Designing a minibinder for a Nitrosarchaeum output domain protein

The target is a Nitrosopumilus output domain-containing protein from Nitrosarchaeum, possibly just one domain of it. Its site is mostly helical, with hydrophobic side chains lying among polar and charged ones.

Target sequence: MRDFESGQSQKKYQDTISQTIETSLIDLYGINGYKSIIQAMMKECDKSEKEITGNYELFSSMIQRIFGKIGDSKILEPIKMEINKIQDINMISQT

The starting binder has 84 residues and faces the site mainly with its second and third helices.

Starting sequence: SSEVEELIAKLTPEEQKELRRRMRGKRQKFFNELIKAREKVKKLVENGGDKEELEKKLKKVMKKIGNRLDEIEKKEIKKIKAEN

Predicted starting complex, target first:
């Protein structure tokens, strides 16, 4: 019974993460900066934009792989608080 | 860096918004430089260059570009505070 609702909650979670990453990076780097970062990641892992940004673990691993420590400080740290809020809400709803 | 983050924390919300507006283009250029540097090293390695040496040089270049962005951001913070 809850499998359909769980699937919809996970899609909402993934959409919220993706929107947060997109909005935050556009705010920090502009639309062209966001597109450049995403294009680099899509080339690196051969996945679509949504597949990457909807999966924070994949997104963060690609940032670290491509940009190293600079990616941590310039991309991941600035968005970390907003991402953590979404992850905490999602974890609570699954318990 | 932590120095820039400390300076940003001392700005008002309005000043932080203005800093983000001024820095967007500079941050975009910063990432274009990083991506370009990485692609250049990737091509050199594919063409037979020494991978470990080239990746070591890439790390230094990326750090230097990041330090340059930090200096630019500190200057913009100073300008914003002087205007207010």
């Amino acid at each position: 019974m809850r499998d359909f609702e769980s699937g919809q909650s996970q899609k909402k979670y993934q959409d919220t993460i993706s929107q947060t990453i997109e909005t935050s990076l556009i705010d920090l780097y502009g639309i062209n900066g966001y597109k450049s970062i995403i294009q680099a990641m899509m080339k690196e892992c051969d996945k679509s934009e949504k597949e990457i940004t909807g999966n924070y673990e994949l997104f963060s691993s690609m940032i670290q792989r491509i940009f190293g420590k600079i990616g941590d400080s310039k991309i991941l740290e600035p968005i970390k608080m907003e991402i953590n809020k979404i992850q905490d809400i999602n974890m609570i709803s699954q318990t | 860096s932590s120095e820039v983050e400390e300076l940003i924390a001392k700005l008002t919300p309005e000043e932080q918004k203005e800093l983000r507006r001024r820095m967007r283009g500079k941050r975009q250029k910063f990432f274009n430089e990083l991506i370009k540097a990485r692609e250049k090293v990737k091509k050199l390695v594919e063409n037979g260059g020494d991978k470990e040496e080239l990746e070591k040089k890439l790390k230094k270049v990326m750090k230097k570009i990041g330090n340059r962005l930090d200096e630019i951001e500190k200057k913009e913070i100073k300008k914003i505070k002087a205007e207010n």

All structures and binding effects here are computed, not measured. Each mutant is compared with the parent sequence, the best design up to that point.

1. What do R27L and F31Q, both in the binder's second helix, do together? They are predicted to weaken binding. In the parent, Arg27 lies against the target's Leu28 and Tyr29, while Phe31 meets its Tyr29, Ile37, Phe67 and Ile75. The mutant has no reliable pose, but polar glutamine plausibly suits that hydrophobic patch poorly.

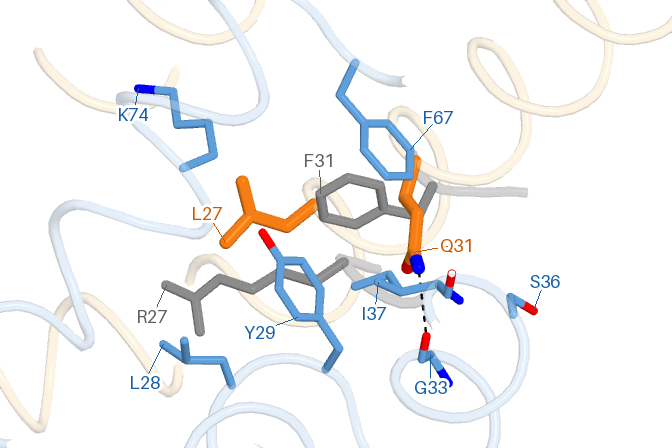
F31Q and R27L near the target's Leu28, Tyr29, Ile37 and Phe67, with old side chains gray, new ones orange and target residues blue. The close-ups each come from a single predicted structure, whose polar contacts are dashed; the text counts only contacts that most of the models share.

2. How about R27Q with R38V, farther along the same helix? This is a much poorer predicted binder, with no dependable placement. The parent's Arg38 forms a salt bridge with the target's Glu44, rests against its Ile66 and hydrogen-bonds to that residue's backbone. Short, uncharged valine cannot supply the polar interactions, which may explain the loss, though Gln27 could contribute.

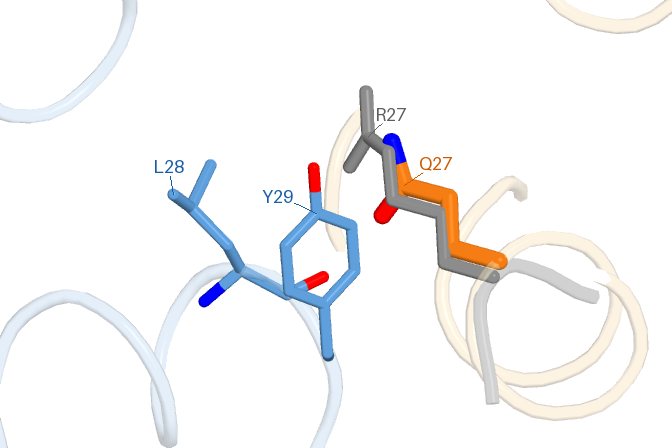
R27Q beside the target's Leu28 and Tyr29.

3. What happens with R27A and K42L, also in the second helix? The pair is predicted to improve binding and is carried forward. Ala27 keeps the contact with the target's Tyr29 but lets go of its Leu28. Leu42 has no consistent partner, where lysine only grazed the target's Glu44. The binder's Arg20, Arg24 and Leu34 gain contacts with the target's Leu28, Tyr29 and Ile70, respectively, while Phe30 leaves the target's Lys74. Alanine may let its neighbors settle closer, but neither mutation is tested alone.

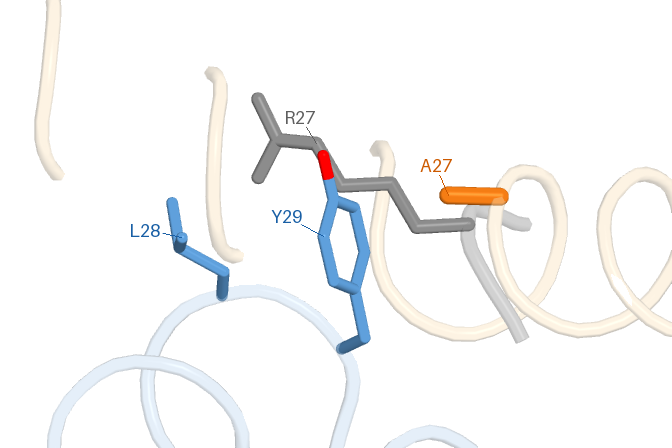
R27A beside the target's Leu28 and Tyr29.

4. Do the conservative second-helix mutations I35V, R38K and E39Q matter? Together they are computed to be unfavorable. Val35 still touches the target's Ala40 and Phe67, but no longer its Ser36. Lys38 stays against the target's Ile66 yet loses the salt bridge to Glu44, and neutral Gln39 only brushes the target's Lys43, which glutamate had paired with. Similar side chains evidently need not make the same contacts.

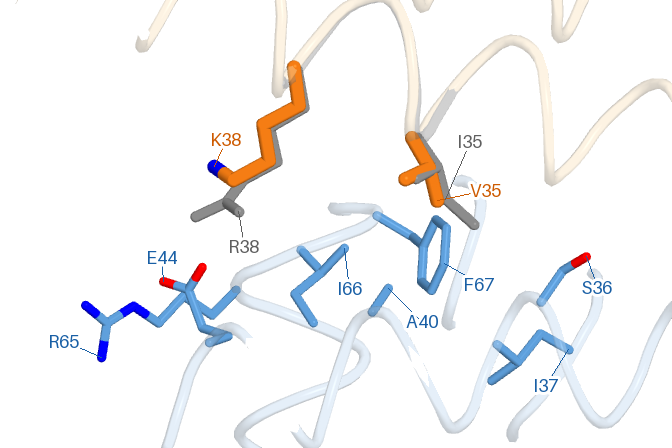
I35V and R38K among the target's Ser36, Ala40, Glu44, Ile66 and Phe67.

5. And if R38K comes with L34Q and E39R? Binding is predicted to weaken sharply, and no trustworthy pose emerges. The parent's Leu34, in the second helix, sits against the target's Phe67 and Ile70, an awkward place for a polar amide. Arg39 also brings positive charge to a position that faced the target's Lys43. Either could add to any cost of Lys38.

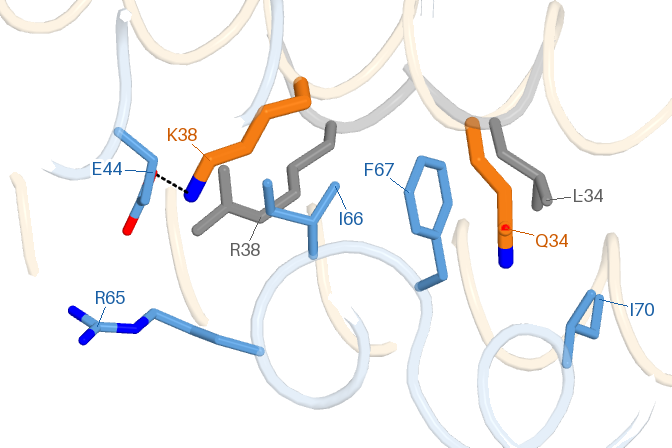
R38K and L34Q near the target's Glu44, Ile66, Phe67 and Ile70.

6. What follows from A27R, restoring the original arginine, together with E39K? The mutant is a poorer predicted binder. Arg27 regains the target's Leu28, but the binder's Arg20 loses it. The binder's Gln28 shifts from the target's Asn32 and Gly33 to its Tyr29, and Phe30 returns to its Lys74. Lys39 forfeits the salt bridge with the target's Lys43, so both rearrangement and charge reversal may be responsible.

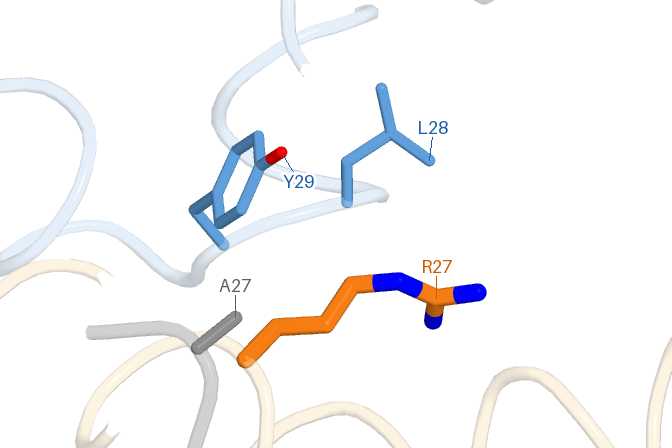
A27R beside the target's Leu28 and Tyr29.

7. Suppose A27R is joined by Q28R and, in the third helix, M62L? The combination is computed to be strongly unfavorable, leaving its pose uncertain. In the parent, Gln28 lies against the target's Asn32 and Gly33, and Met62 against its Phe67. Adjacent arginines might crowd the interface, and branched leucine might not reach as methionine does.

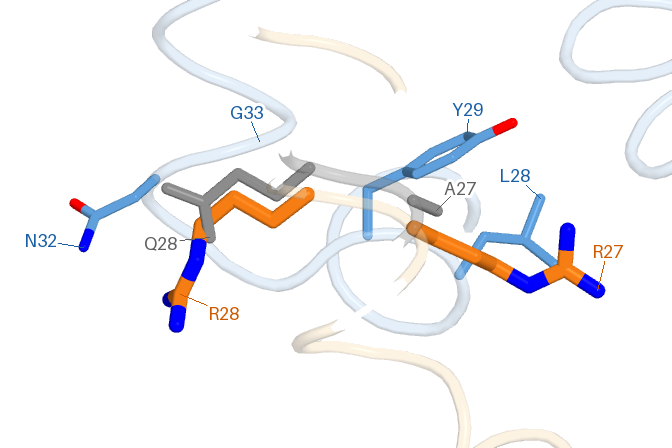
Q28R and A27R near the target's Leu28, Tyr29, Asn32 and Gly33.

8. What about Q28G in the second helix with D70V in the third? Predicted binding is essentially unchanged, and the parent stays. Gly28 gives up the target's Asn32 and scarcely meets its Gly33. Val70 replaces aspartate's salt bridge to the target's Lys74 with a glancing touch. Those contacts seem dispensable, unless opposing effects cancel.

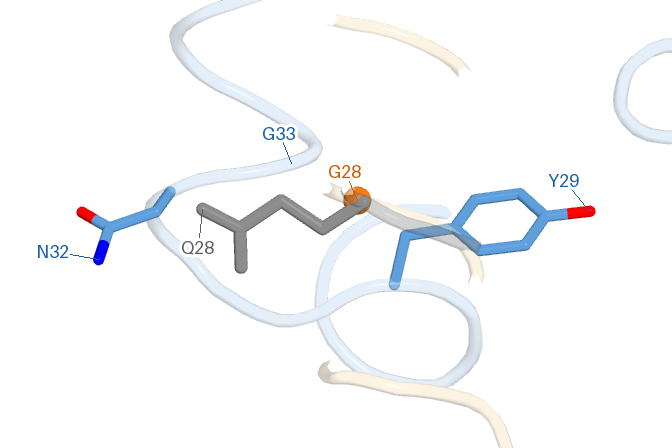
Q28G near the target's Tyr29, Asn32 and Gly33.

9. How does E5M, in the first helix, fare with F31V? The pair is predicted to strengthen binding greatly, and this mutant becomes the parent. Glu5 only skimmed the target's Ser73, and Met5 makes no lasting contact here. Val31 retains the target's Tyr29 and Ile37 but releases its Phe67, Lys74 and Ile75. The binder's Phe30 gains the target's Lys74, while Leu34 loses its contact with the target's Ile70. These contacts do not readily explain the gain. A compact hydrophobic residue may fit more comfortably, but Met5 could share the credit.

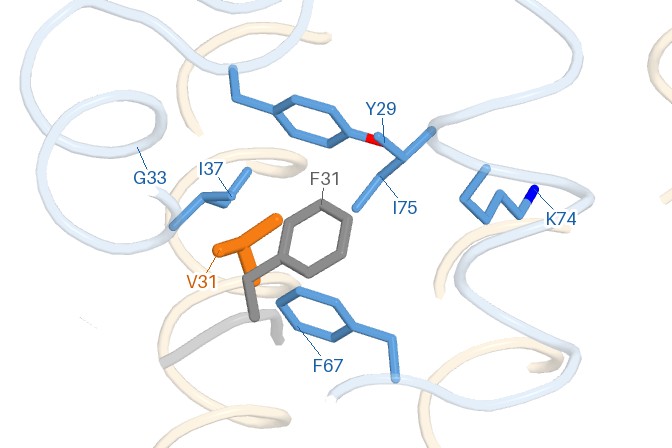
F31V among the target's Tyr29, Ile37, Phe67, Lys74 and Ile75.

10. What comes of N32Q in the second helix, with M62W and D70V in the third? The result is a better predicted binder, and all three are kept. Gln32 preserves the hydrogen bond to the target's Ser36, while Val70 abandons the salt bridge to its Lys74. Trp62 covers the target's Ile70 as well as Phe67, so a broad ring plausibly suits this hydrophobic surface. The target's Ile70 also exchanges the binder's Phe30 for Leu34, and Arg38 again hydrogen-bonds to the target's Ile66 backbone.

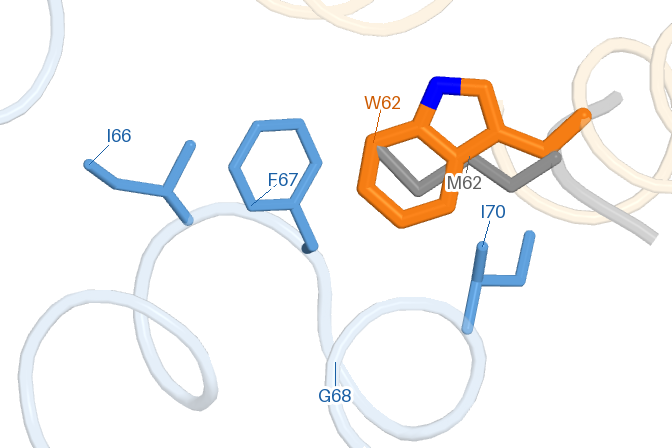
M62W near the target's Ile66, Phe67 and Ile70.

11. Where do R20M, Q28N and V31N, all in the second helix, lead? They are predicted to impair binding severely, with no credible pose. Methionine cannot reproduce Arg20's salt bridge to the target's Asp27, and Asn28 shortens a side chain that touched the target's Asn32. Asn31 is close to valine in size, but its polarity probably sits badly against the target's Tyr29 and Ile37.

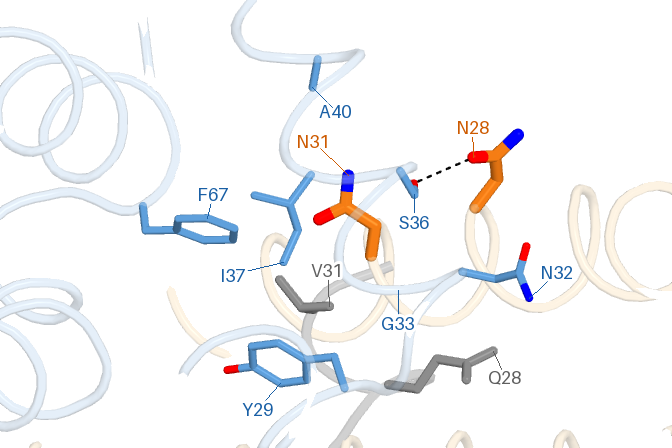
V31N and Q28N near the target's Tyr29, Asn32, Gly33 and Ile37.

12. What is the effect of R20A with I35M, in the same helix? Predicted binding is far weaker, and the placement is unresolved. Alanine removes the side chain that paired with the target's Asp27 and touched its Leu28. Methionine stays hydrophobic, but may lack the branched shape that Ile35 fits against the target's Ser36, Ala40 and Phe67.

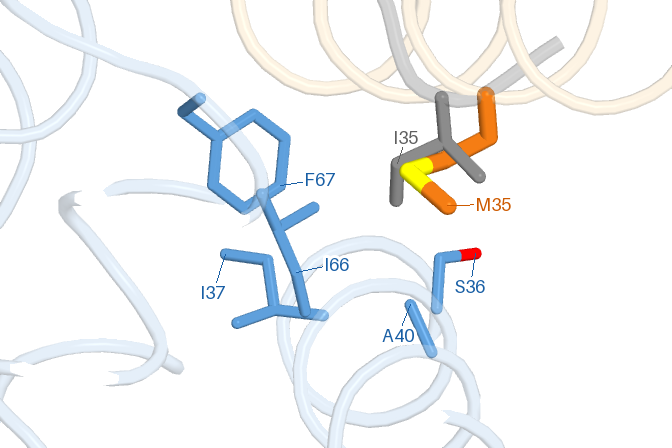
I35M among the target's Ser36, Ala40 and Phe67.

13. What if A27R and Q28R come with R38L? This is a far poorer predicted binder, without a settled pose. The arginines again replace residues that touched the target's Tyr29 and Asn32. Leucine might still lean on the target's Ile66, but can neither hydrogen-bond to its backbone through the side chain nor pair with its Glu44.

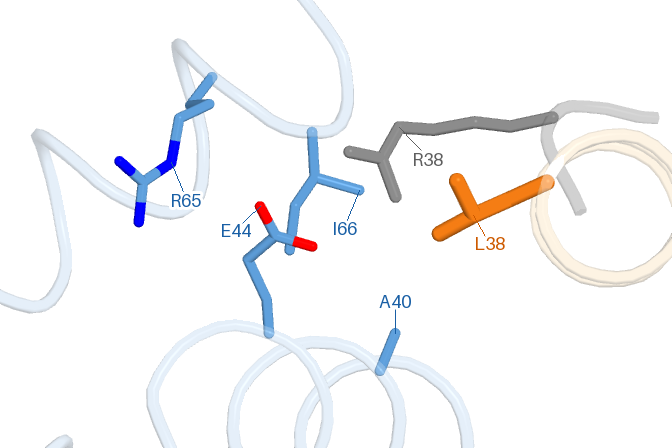
R38L near the target's Ala40, Glu44, Arg65 and Ile66.

14. How do R24N, V31L and R38I perform in the second helix? They are computed to be highly unfavorable, and the pose is in doubt. The parent's Arg24 holds the target's Asp27 by both side chain and backbone, and lies along its Tyr29 and Gly30. Short, neutral asparagine is unlikely to do all that. With Arg38 also gone, little can be concluded about Leu31 against the target's Tyr29 and Ile37.

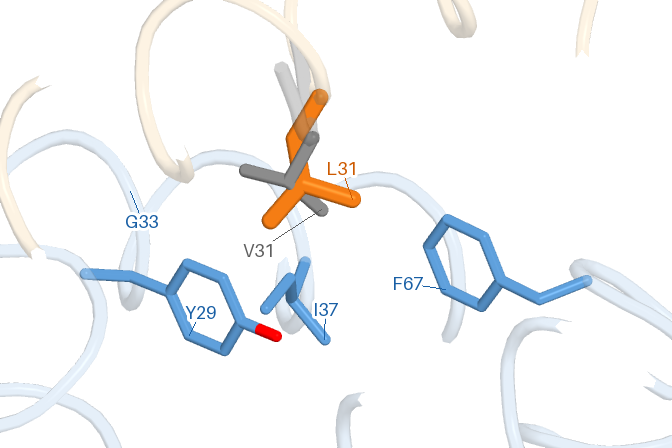
V31L laid onto the parent's pose, near the target's Tyr29, Ile37 and Phe67.

15. What about R20N in the second helix, with G66Y and R68K in the third? Together they are predicted to improve binding, and they are carried forward. Asn20 trades arginine's salt bridge for a hydrogen bond to the same target residue, Asp27, and leaves the target's Leu28. Where glycine had no steady partner, Tyr66 reaches the target's Ile70 and Lys74. Lys68, like the arginine before it, makes no regular contact. The binder's Phe30 regains the target's Ile70, and Glu73 forms a salt bridge with its Lys74. The added aromatic surface is a plausible cause, though not an isolated one.

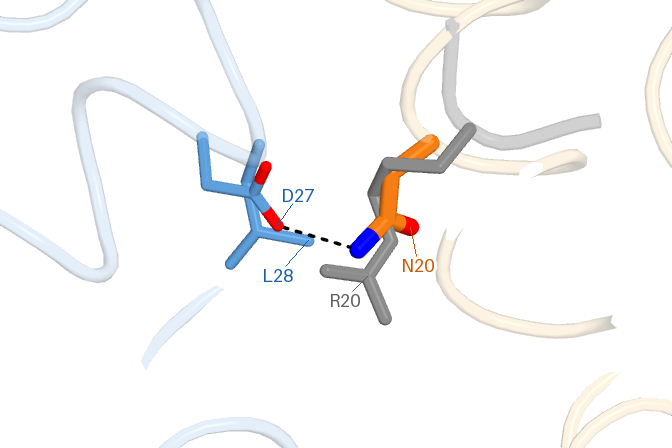
R20N beside the target's Asp27 and Leu28.

16. What do R38A and E39K in the second helix do alongside E73K in the third? They are predicted to weaken binding greatly, and no firm pose is found. The parent's residues at these positions form salt bridges with the target's Glu44, Lys43 and Lys74, respectively. Alanine removes a charge, and the new lysines probably repel those of the target.

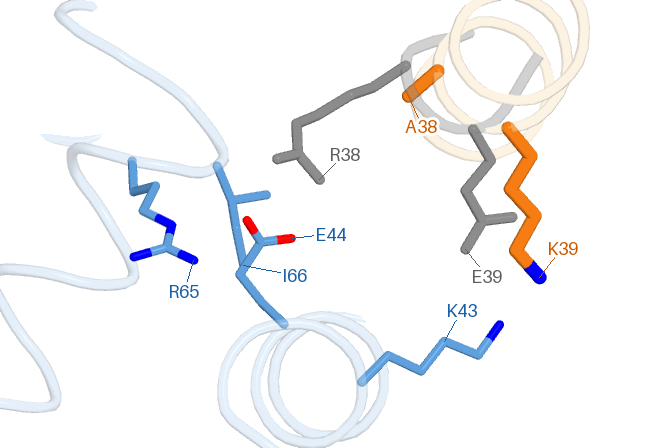
R38A and E39K laid onto the parent's pose, near the target's Lys43, Glu44 and Ile66.

The best design overall is mutant 15, a far better predicted binder than the start, with a confidently modelled interface.

Final sequence: SSEVMELIAKLTPEEQKELNRRMRGKAQKFVQELIKAREKVLKLVENGGDKEELEKKLKKVWKKIYNKLVEIEKKEIKKIKAEN

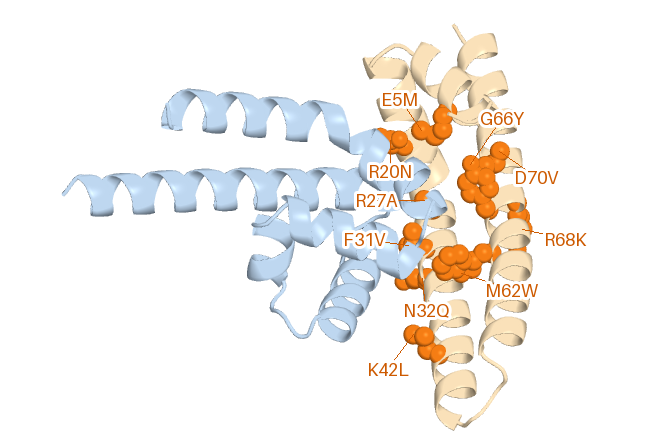
The final complex, with the target pale blue, the binder pale orange and side chains that differ from the start as orange spheres.

What does this target want? Since mutations always came in groups, each preference is an inference. The predictions favor a hydrophobic center, with small Ala27 and compact Val31 at the target's Tyr29, and Leu34 and Ile35 at its Phe67. From the third helix, they favor aromatic Trp62 and Tyr66 over the target's Ile70.

Around that center, they favor Arg24 and a polar partner at binder position 20 for the target's Asp27, and an amide at position 32 for its Ser36. Arg38 suits the target's Glu44 and Ile66, and every mutant replacing it is a poorer predicted binder. Glu39 and Glu73 complement the target's Lys43 and Lys74, whereas the binder's Asp70 appears expendable. The predictions argue against polar residues at binder positions 31 and 34, a return to arginine at 27, and positive charges facing the target's lysines.